Side-chain replacements in a minibinder against a SnoaL-like protein

The binder covered a surface formed by one helix, a strand and the neighbouring loops of a SnoaL-like domain-containing protein from Streptosporangiales. It was a 68-residue helical minibinder, and each variant was built on the current lead and compared with it. All structures and binding changes described here were predicted by computation, and none was observed experimentally.

Target sequence: MKEHMMSREVAKEPRDLSRLFFERVNAGDVGGVVELFEPDAVSRFPDGTLAVGHDQLRAAFEELVASGVEFSAVDDRPSLVNGDLAMTSRHLPIGDVPVEVARRQADGSWRWVLDWANVLTS

Starting binder sequence: SEKEKVKELIKKGNKFAIYLIKDKIFKKYAKSEEAKKLKEKFLKELKKAAKKGDKEKLIKLVDEVFEN

Here is the predicted structure of the unmutated complex.
Amino acid sequence: MKEHMMSREVAKEPRDLSRLFFERVNAGDVGGVVELFEPDAVSRFPDGTLAVGHDQLRAAFEELVASGVEFSAVDDRPSLVNGDLAMTSRHLPIGDVPVEVARRQADGSWRWVLDWANVLTS
Amino acid sequence: SEKEKVKELIKKGNKFAIYLIKDKIFKKYAKSEEAKKLKEKFLKELKKAAKKGDKEKLIKLVDEVFEN
Repeated sequence: MKEHMMSREVAKEPRDLSRLFFERVNAGDVGGVVELFEPDAVSRFPDGTLAVGHDQLRAAFEELVASGVEFSAVDDRPSLVNGDLAMTSRHLPIGDVPVEVARRQADGSWRWVLDWANVLTS
Repeated sequence: SEKEKVKELIKKGNKFAIYLIKDKIFKKYAKSEEAKKLKEKFLKELKKAAKKGDKEKLIKLVDEVFEN
């Protein structure tokens, strides 16, 4: 007898990544958040520390979920797309401007490879 | 309380406590030119304290910004 596993929605366009990120963080779905990143992705967090790869990203997003932060829905700025690479960004209500680089996967979905949590820091 | 929960996050070194503090600052000090100056002051103090890992200053800022 096999357990029936529901597949998670994939990001069909670069702008889907932030919507899925906010939804999954708000739902406490750390595994689903990590899936939005390539296995070797690098994120830079507000304190300037880095998470490199899925293990470190998972630990950081467990900490994010544990903080109780909830994200409002926010429309992305128009993605800047060149072939299999895209740049994504948005203006958060807390004043931060995250900027990310996404890459098209073999199945046509998108994942983040680089993540700078707030480019407005001086 | 919200204030005490944020203080506990700071004490634990949770790197995302800053998001909760920013959210409160932006909501509380958004409405007038005088409030905007105070918002900018608190955001500068927050950035400096967070960069240094100065938990005592972060807690003092939380006391000032949250619930009286």

At the start, binder N14 and K15, in the loop after helix 1, engaged target E63. Along binder helix 2, F16, I18, Y19, L20, K22 and F26 faced a largely nonpolar stretch that included target F45, P46, L64, V69 and I94.

Introducing K22->L and F26->M into binder helix 2 lowered its predicted affinity. L22 still lay against target I94 and reached G95 and L120, but could not keep the lysine's salt bridge to target D96. M26 only grazed I94, whereas the phenylalanine ring had covered I94 and G95. Either loss could have outweighed the new nonpolar contacts.

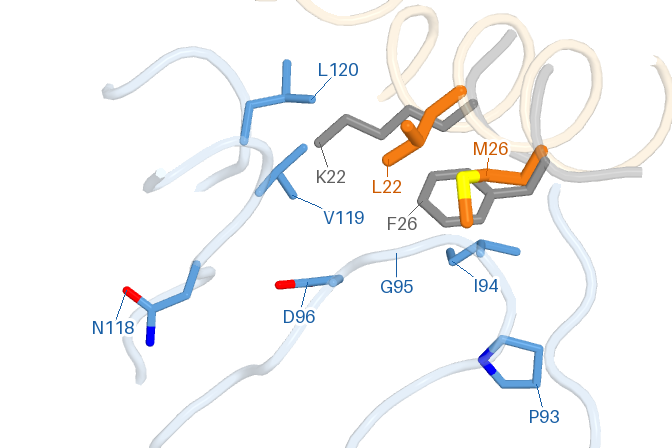
K22->L and F26->M near target I94, G95, D96 and L120, with old side chains gray, new ones orange and target residues blue. Here and below, any dashes link polar atoms that lie close in one sampled model; the text counts only contacts that most of the models share.

In the model, N14->F with F26->I appeared to leave the binder far worse at binding. F14 rested on target E63, L64 and S67, but gave up the asparagine's hydrogen bond to the E63 backbone. Neighbouring binder K15 also lost its hydrogen bond and salt bridge to E63, and I26 no longer reached target G95. The extra nonpolar surface was probably poor compensation for these polar links.

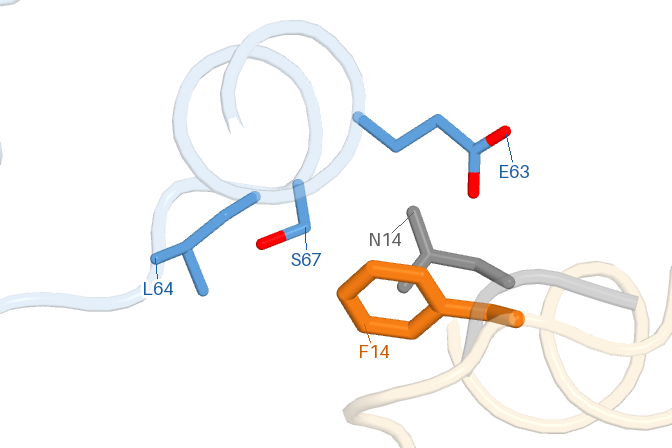
N14->F beside target E63, L64 and S67.

Together, F16->M, Y19->R and F26->Y pushed predicted binding sharply downward. No reliable bound arrangement emerged, so the new contacts were unknown. Binder F16 had sat against target F45, A60, E63 and L64, and Y19 against P46, L64, V69 and I94. Removing both rings and bringing a charge to this nonpolar patch was a plausible cause.

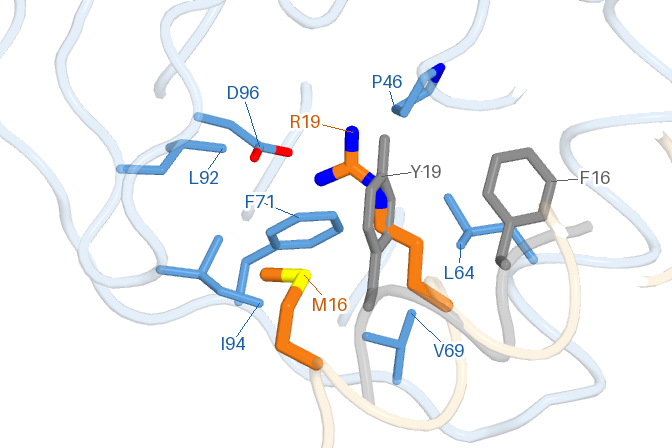
Y19->R and F16->M near target P46, L64, V69 and I94.

If tested, K15->R with A50->V would be expected to come out ahead of the current lead. Arginine kept the lysine's salt bridge and backbone hydrogen bond to target E63 and added a hydrogen bond to target T49, consistent with its broader, donor-rich tip. On binder helix 3, V50 rested against target D47, where alanine had made no lasting contact. Their contributions were not separated, and both were carried forward.

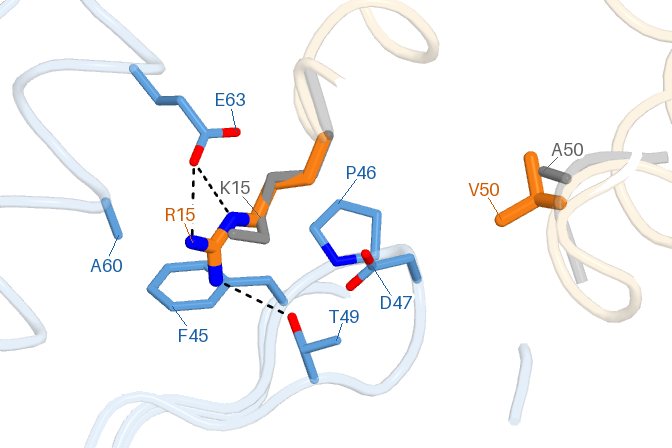
K15->R and A50->V near target F45, D47, T49 and E63.

Introducing L20->H, F26->Y and K36->E greatly lowered the predicted affinity. Binder H20 retained the leucine's contact with target V69 and added a hydrogen bond to the S67 backbone, while Y26 covered target I94 and G95 as before. Position 36, on helix 3, had no persistent target contact with either charge. Binder F16 lost touch with target P46, but the contacts did not explain so large a drop.

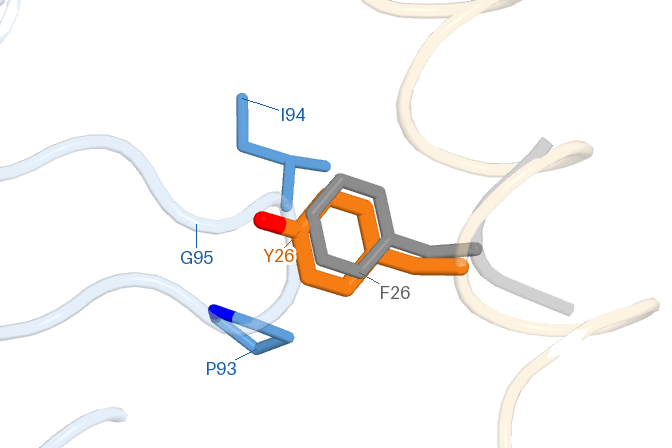
F26->Y beside target P93, I94 and G95.

The combination of E2->Y, F26->Y and K31->G appeared to make the modelled binder better at binding, and it became the current lead. Y26 kept an aromatic ring on target I94 and G95. Binder positions 2, in helix 1, and 31, in a loop, made no sustained target contact before or after. The contacts left the gain unexplained, although tyrosine was evidently acceptable at position 26.

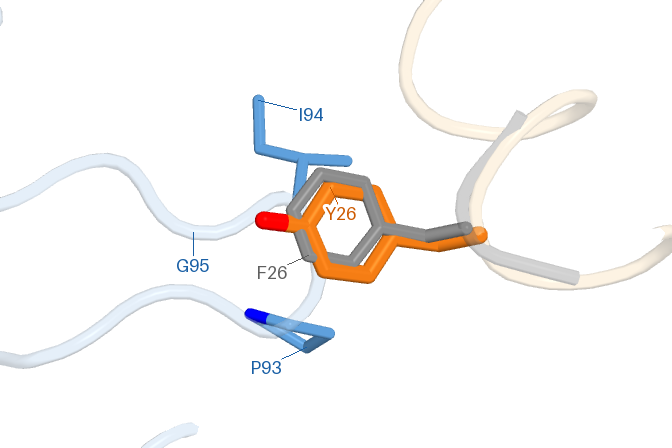
F26->Y next to target I94 and G95.

G13->K, F16->I and K47->Y drove predicted binding steeply down, and the variant could not be placed on the target with confidence. In the lead, binder G13 had only brushed target E63 and binder K47 had no regular partner, whereas F16 touched target F45, P46, A60, E63 and L64. A branched isoleucine may have filled that site poorly, though losing the loop glycine could also have mattered.

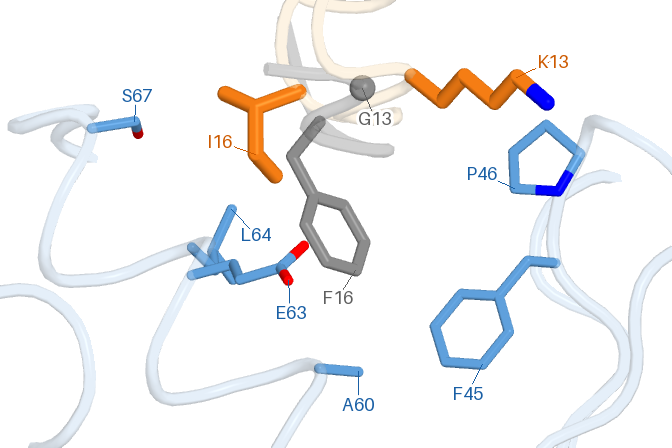
F16->I and G13->K near target F45, E63 and L64.

A variant carrying Y19->M and D23->A was predicted to fall behind the current lead. Binder M19 kept the tyrosine's contacts with target P46, V69, F71 and I94 but no longer reached L64. Position 23, also on helix 2, only skimmed target I94 as either residue. The result suggested that a thin, flexible chain covered this patch less well than a ring.

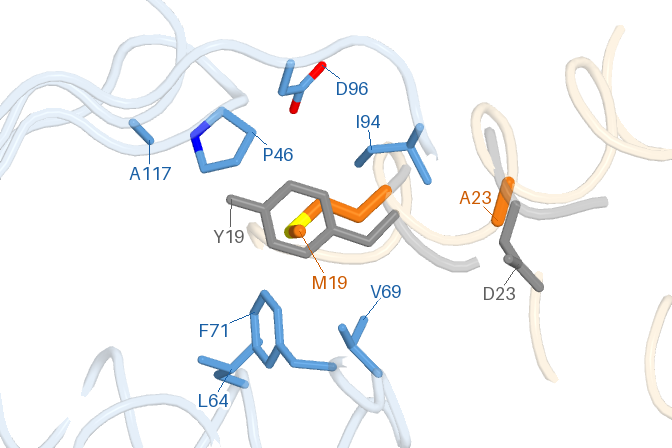
Y19->M and D23->A near target P46, L64, V69, F71 and I94.

Introducing F16->L and K47->E into the binder reduced its predicted affinity by a wide margin, again with no dependable bound structure. Because binder K47 had lacked a stable target contact, the likelier cause lay at position 16. Leucine preserved the nonpolar character but not the broad, flat face that had lain against target F45 and L64.

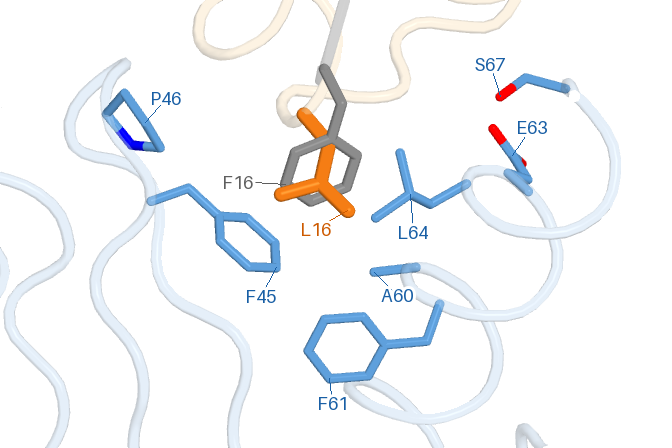
F16->L among target F45, P46, E63 and L64.

In the model, L9->K, R15->D and F16->M left the binder much worse at binding, and its position on the target was unresolved. Binder L9, on helix 1, had rested on target S67. Aspartate at position 15 brought a negative charge to a site flanked by target D47 and E63, which would be expected to repel it. With the F16 ring also gone, no single replacement could be blamed.

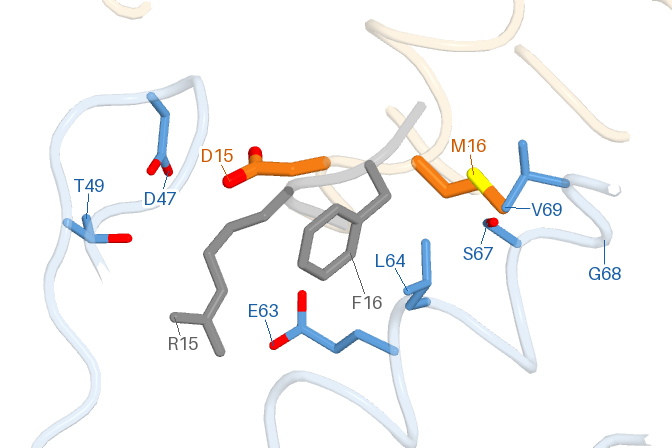
F16->M and R15->D near target D47, T49, E63 and L64, with the variant laid onto the earlier design's pose.

L20->H with K47->D moved predicted binding upward, and both replacements were kept. Histidine again stayed against target V69 while hydrogen bonding to the S67 backbone, which a leucine side chain cannot do. The binder's new D47 only lightly touched target T121, but nearby binder K51 gained a hydrogen bond to target S122, and F16 lost contact with target A60. L20->H and F26->Y had now each appeared in an improved design. This pointed to K36->E as a suspect in their earlier joint setback, although it was never tried alone.

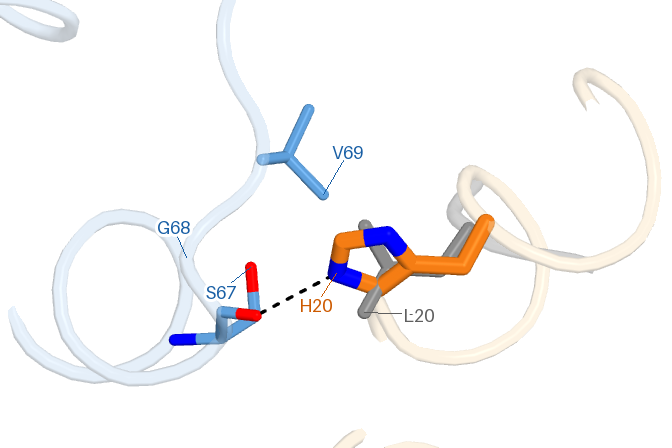
L20->H beside target S67, G68 and V69.

If tested, L9->F with R15->L should finish far behind the current lead, according to the prediction. Binder F9 extended from target S67 to A66. L15 lay against target F45 and P46, but lost the arginine's hydrogen bonds to T49 and E63 and its salt bridge to E63. Nonpolar contact alone seemed insufficient at this partly acidic site.

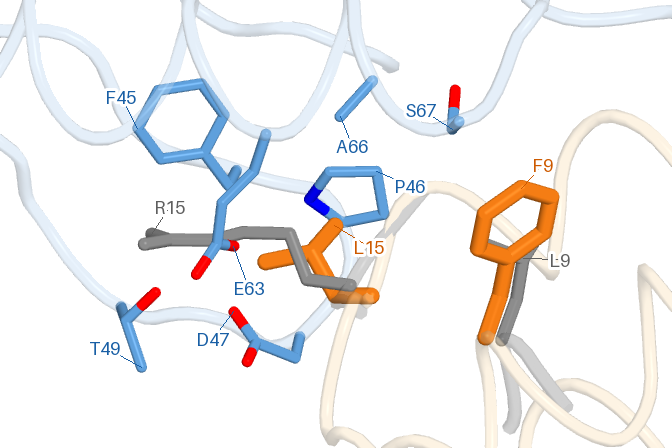
R15->L and L9->F near target F45, T49, E63, A66 and S67.

Introducing R15->V and D47->L into the binder also lowered the predicted affinity greatly. The short valine touched only target D47, leaving F45, T49 and E63 out of reach. Binder L47 grazed target T121 as the aspartate had, but the hydrogen bond from binder K51 to target S122 disappeared. Loss of the arginine's polar bonds was again the most plausible explanation.

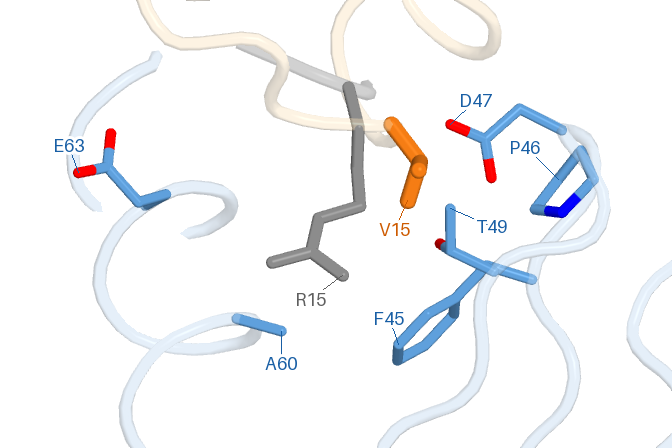
R15->V near target F45, D47, T49 and E63.

G13->F with K22->R appeared to leave the modelled binder worse at binding. F13, like the glycine, made only marginal contact with target E63. R22 kept the salt bridge to target D96 but traded packing against I94 for a hydrogen bond to its backbone, while binder D23 settled against I94. The contacts offered no clear cause, though the loop may have favored glycine's backbone freedom.

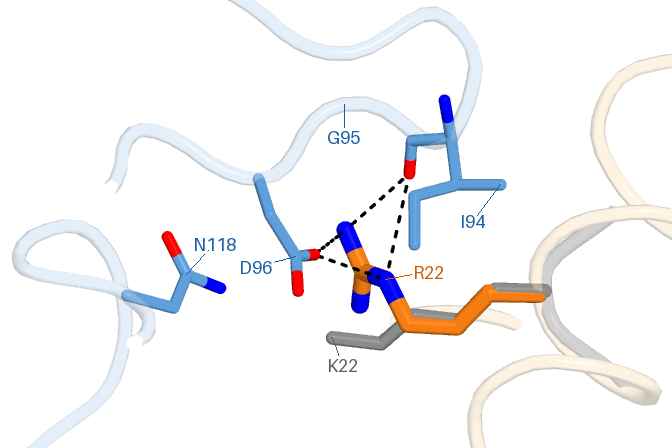
K22->R beside target I94, G95 and D96.

G13->K and F16->R sent predicted binding far downward. K13 stayed at the fringe of target E63. R16 kept the ring's contacts with target F45, E63 and L64, reached S67 and formed a salt bridge to E63. However, binder R15 lost its contact with target F45 and its hydrogen bonds to T49 and E63, while gaining a salt bridge to target D47. The second arginine may have displaced the first, so additional salt bridges did not yield a better design.

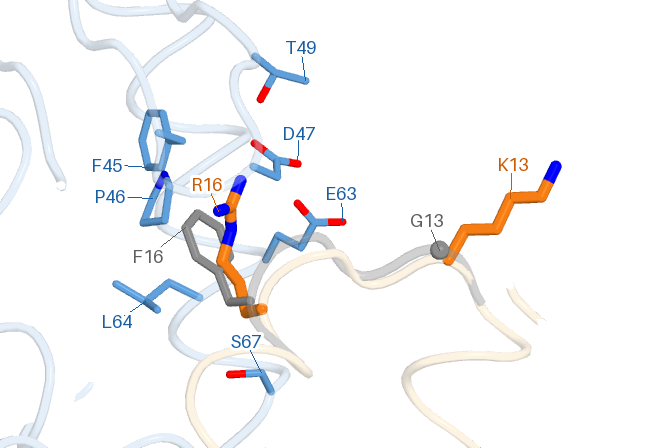
F16->R and G13->K near target F45, D47, T49, E63 and L64.

The variant with R15->I, F16->T and Y26->R was predicted to trail the current lead by a long way, and it gave no trustworthy complex. It removed the side chain that bonded to target T49 and E63, along with the rings that covered target F45 and L64 and target I94 and G95. These losses probably compounded one another.

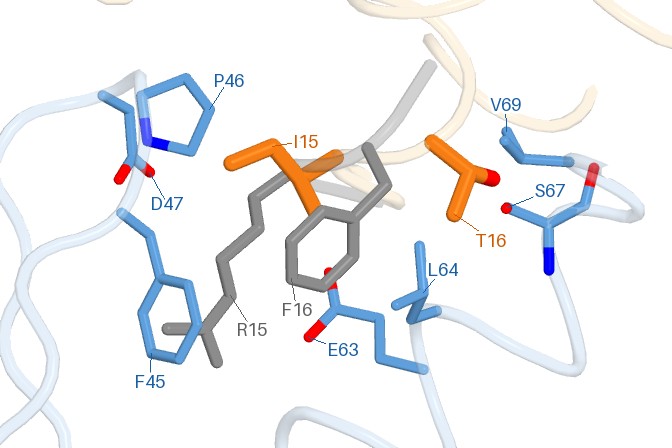
R15->I and F16->T near target F45, E63 and L64, with the variant laid onto the earlier design's pose.

The best design overall carried E2->Y, K15->R, L20->H, F26->Y, K31->G, K47->D and A50->V. Its predicted binding was far better than that of the starting binder, and its interface was modelled with confidence.

Final binder sequence: SYKEKVKELIKKGNRFAIYHIKDKIYKKYAGSEEAKKLKEKFLKELDKAVKKGDKEKLIKLVDEVFEN

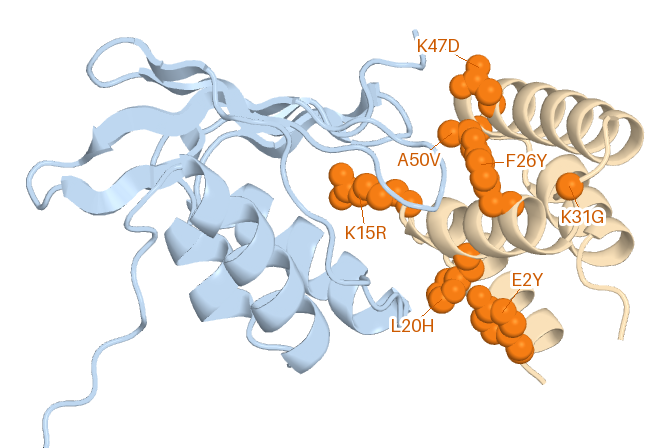
The whole final complex, with the target pale blue, the binder pale orange and side chains that differ from the start as orange spheres.

For this target, the predictions favored an interface built on binder positions 15, 16 and 19: an arginine bonding to target T49 and E63, a phenylalanine against target F45 and L64, and a tyrosine spanning target P46, L64, V69, F71 and I94. Around these, they favored N14 and H20 for hydrogen bonds to the backbone of target E63 and S67, K22 for both packing on target I94 and pairing with D96, and an aromatic ring at position 26 over target I94 and G95. Binder V50 and K51 extended the contact to target D47 and S122. The predictions disfavored nonpolar or acidic residues at position 15, loss of the rings at 16, 19 or 26, and possibly any replacement of G13. Because replacements were always made in groups, these preferences remained inferences, best supported at positions 15 and 16.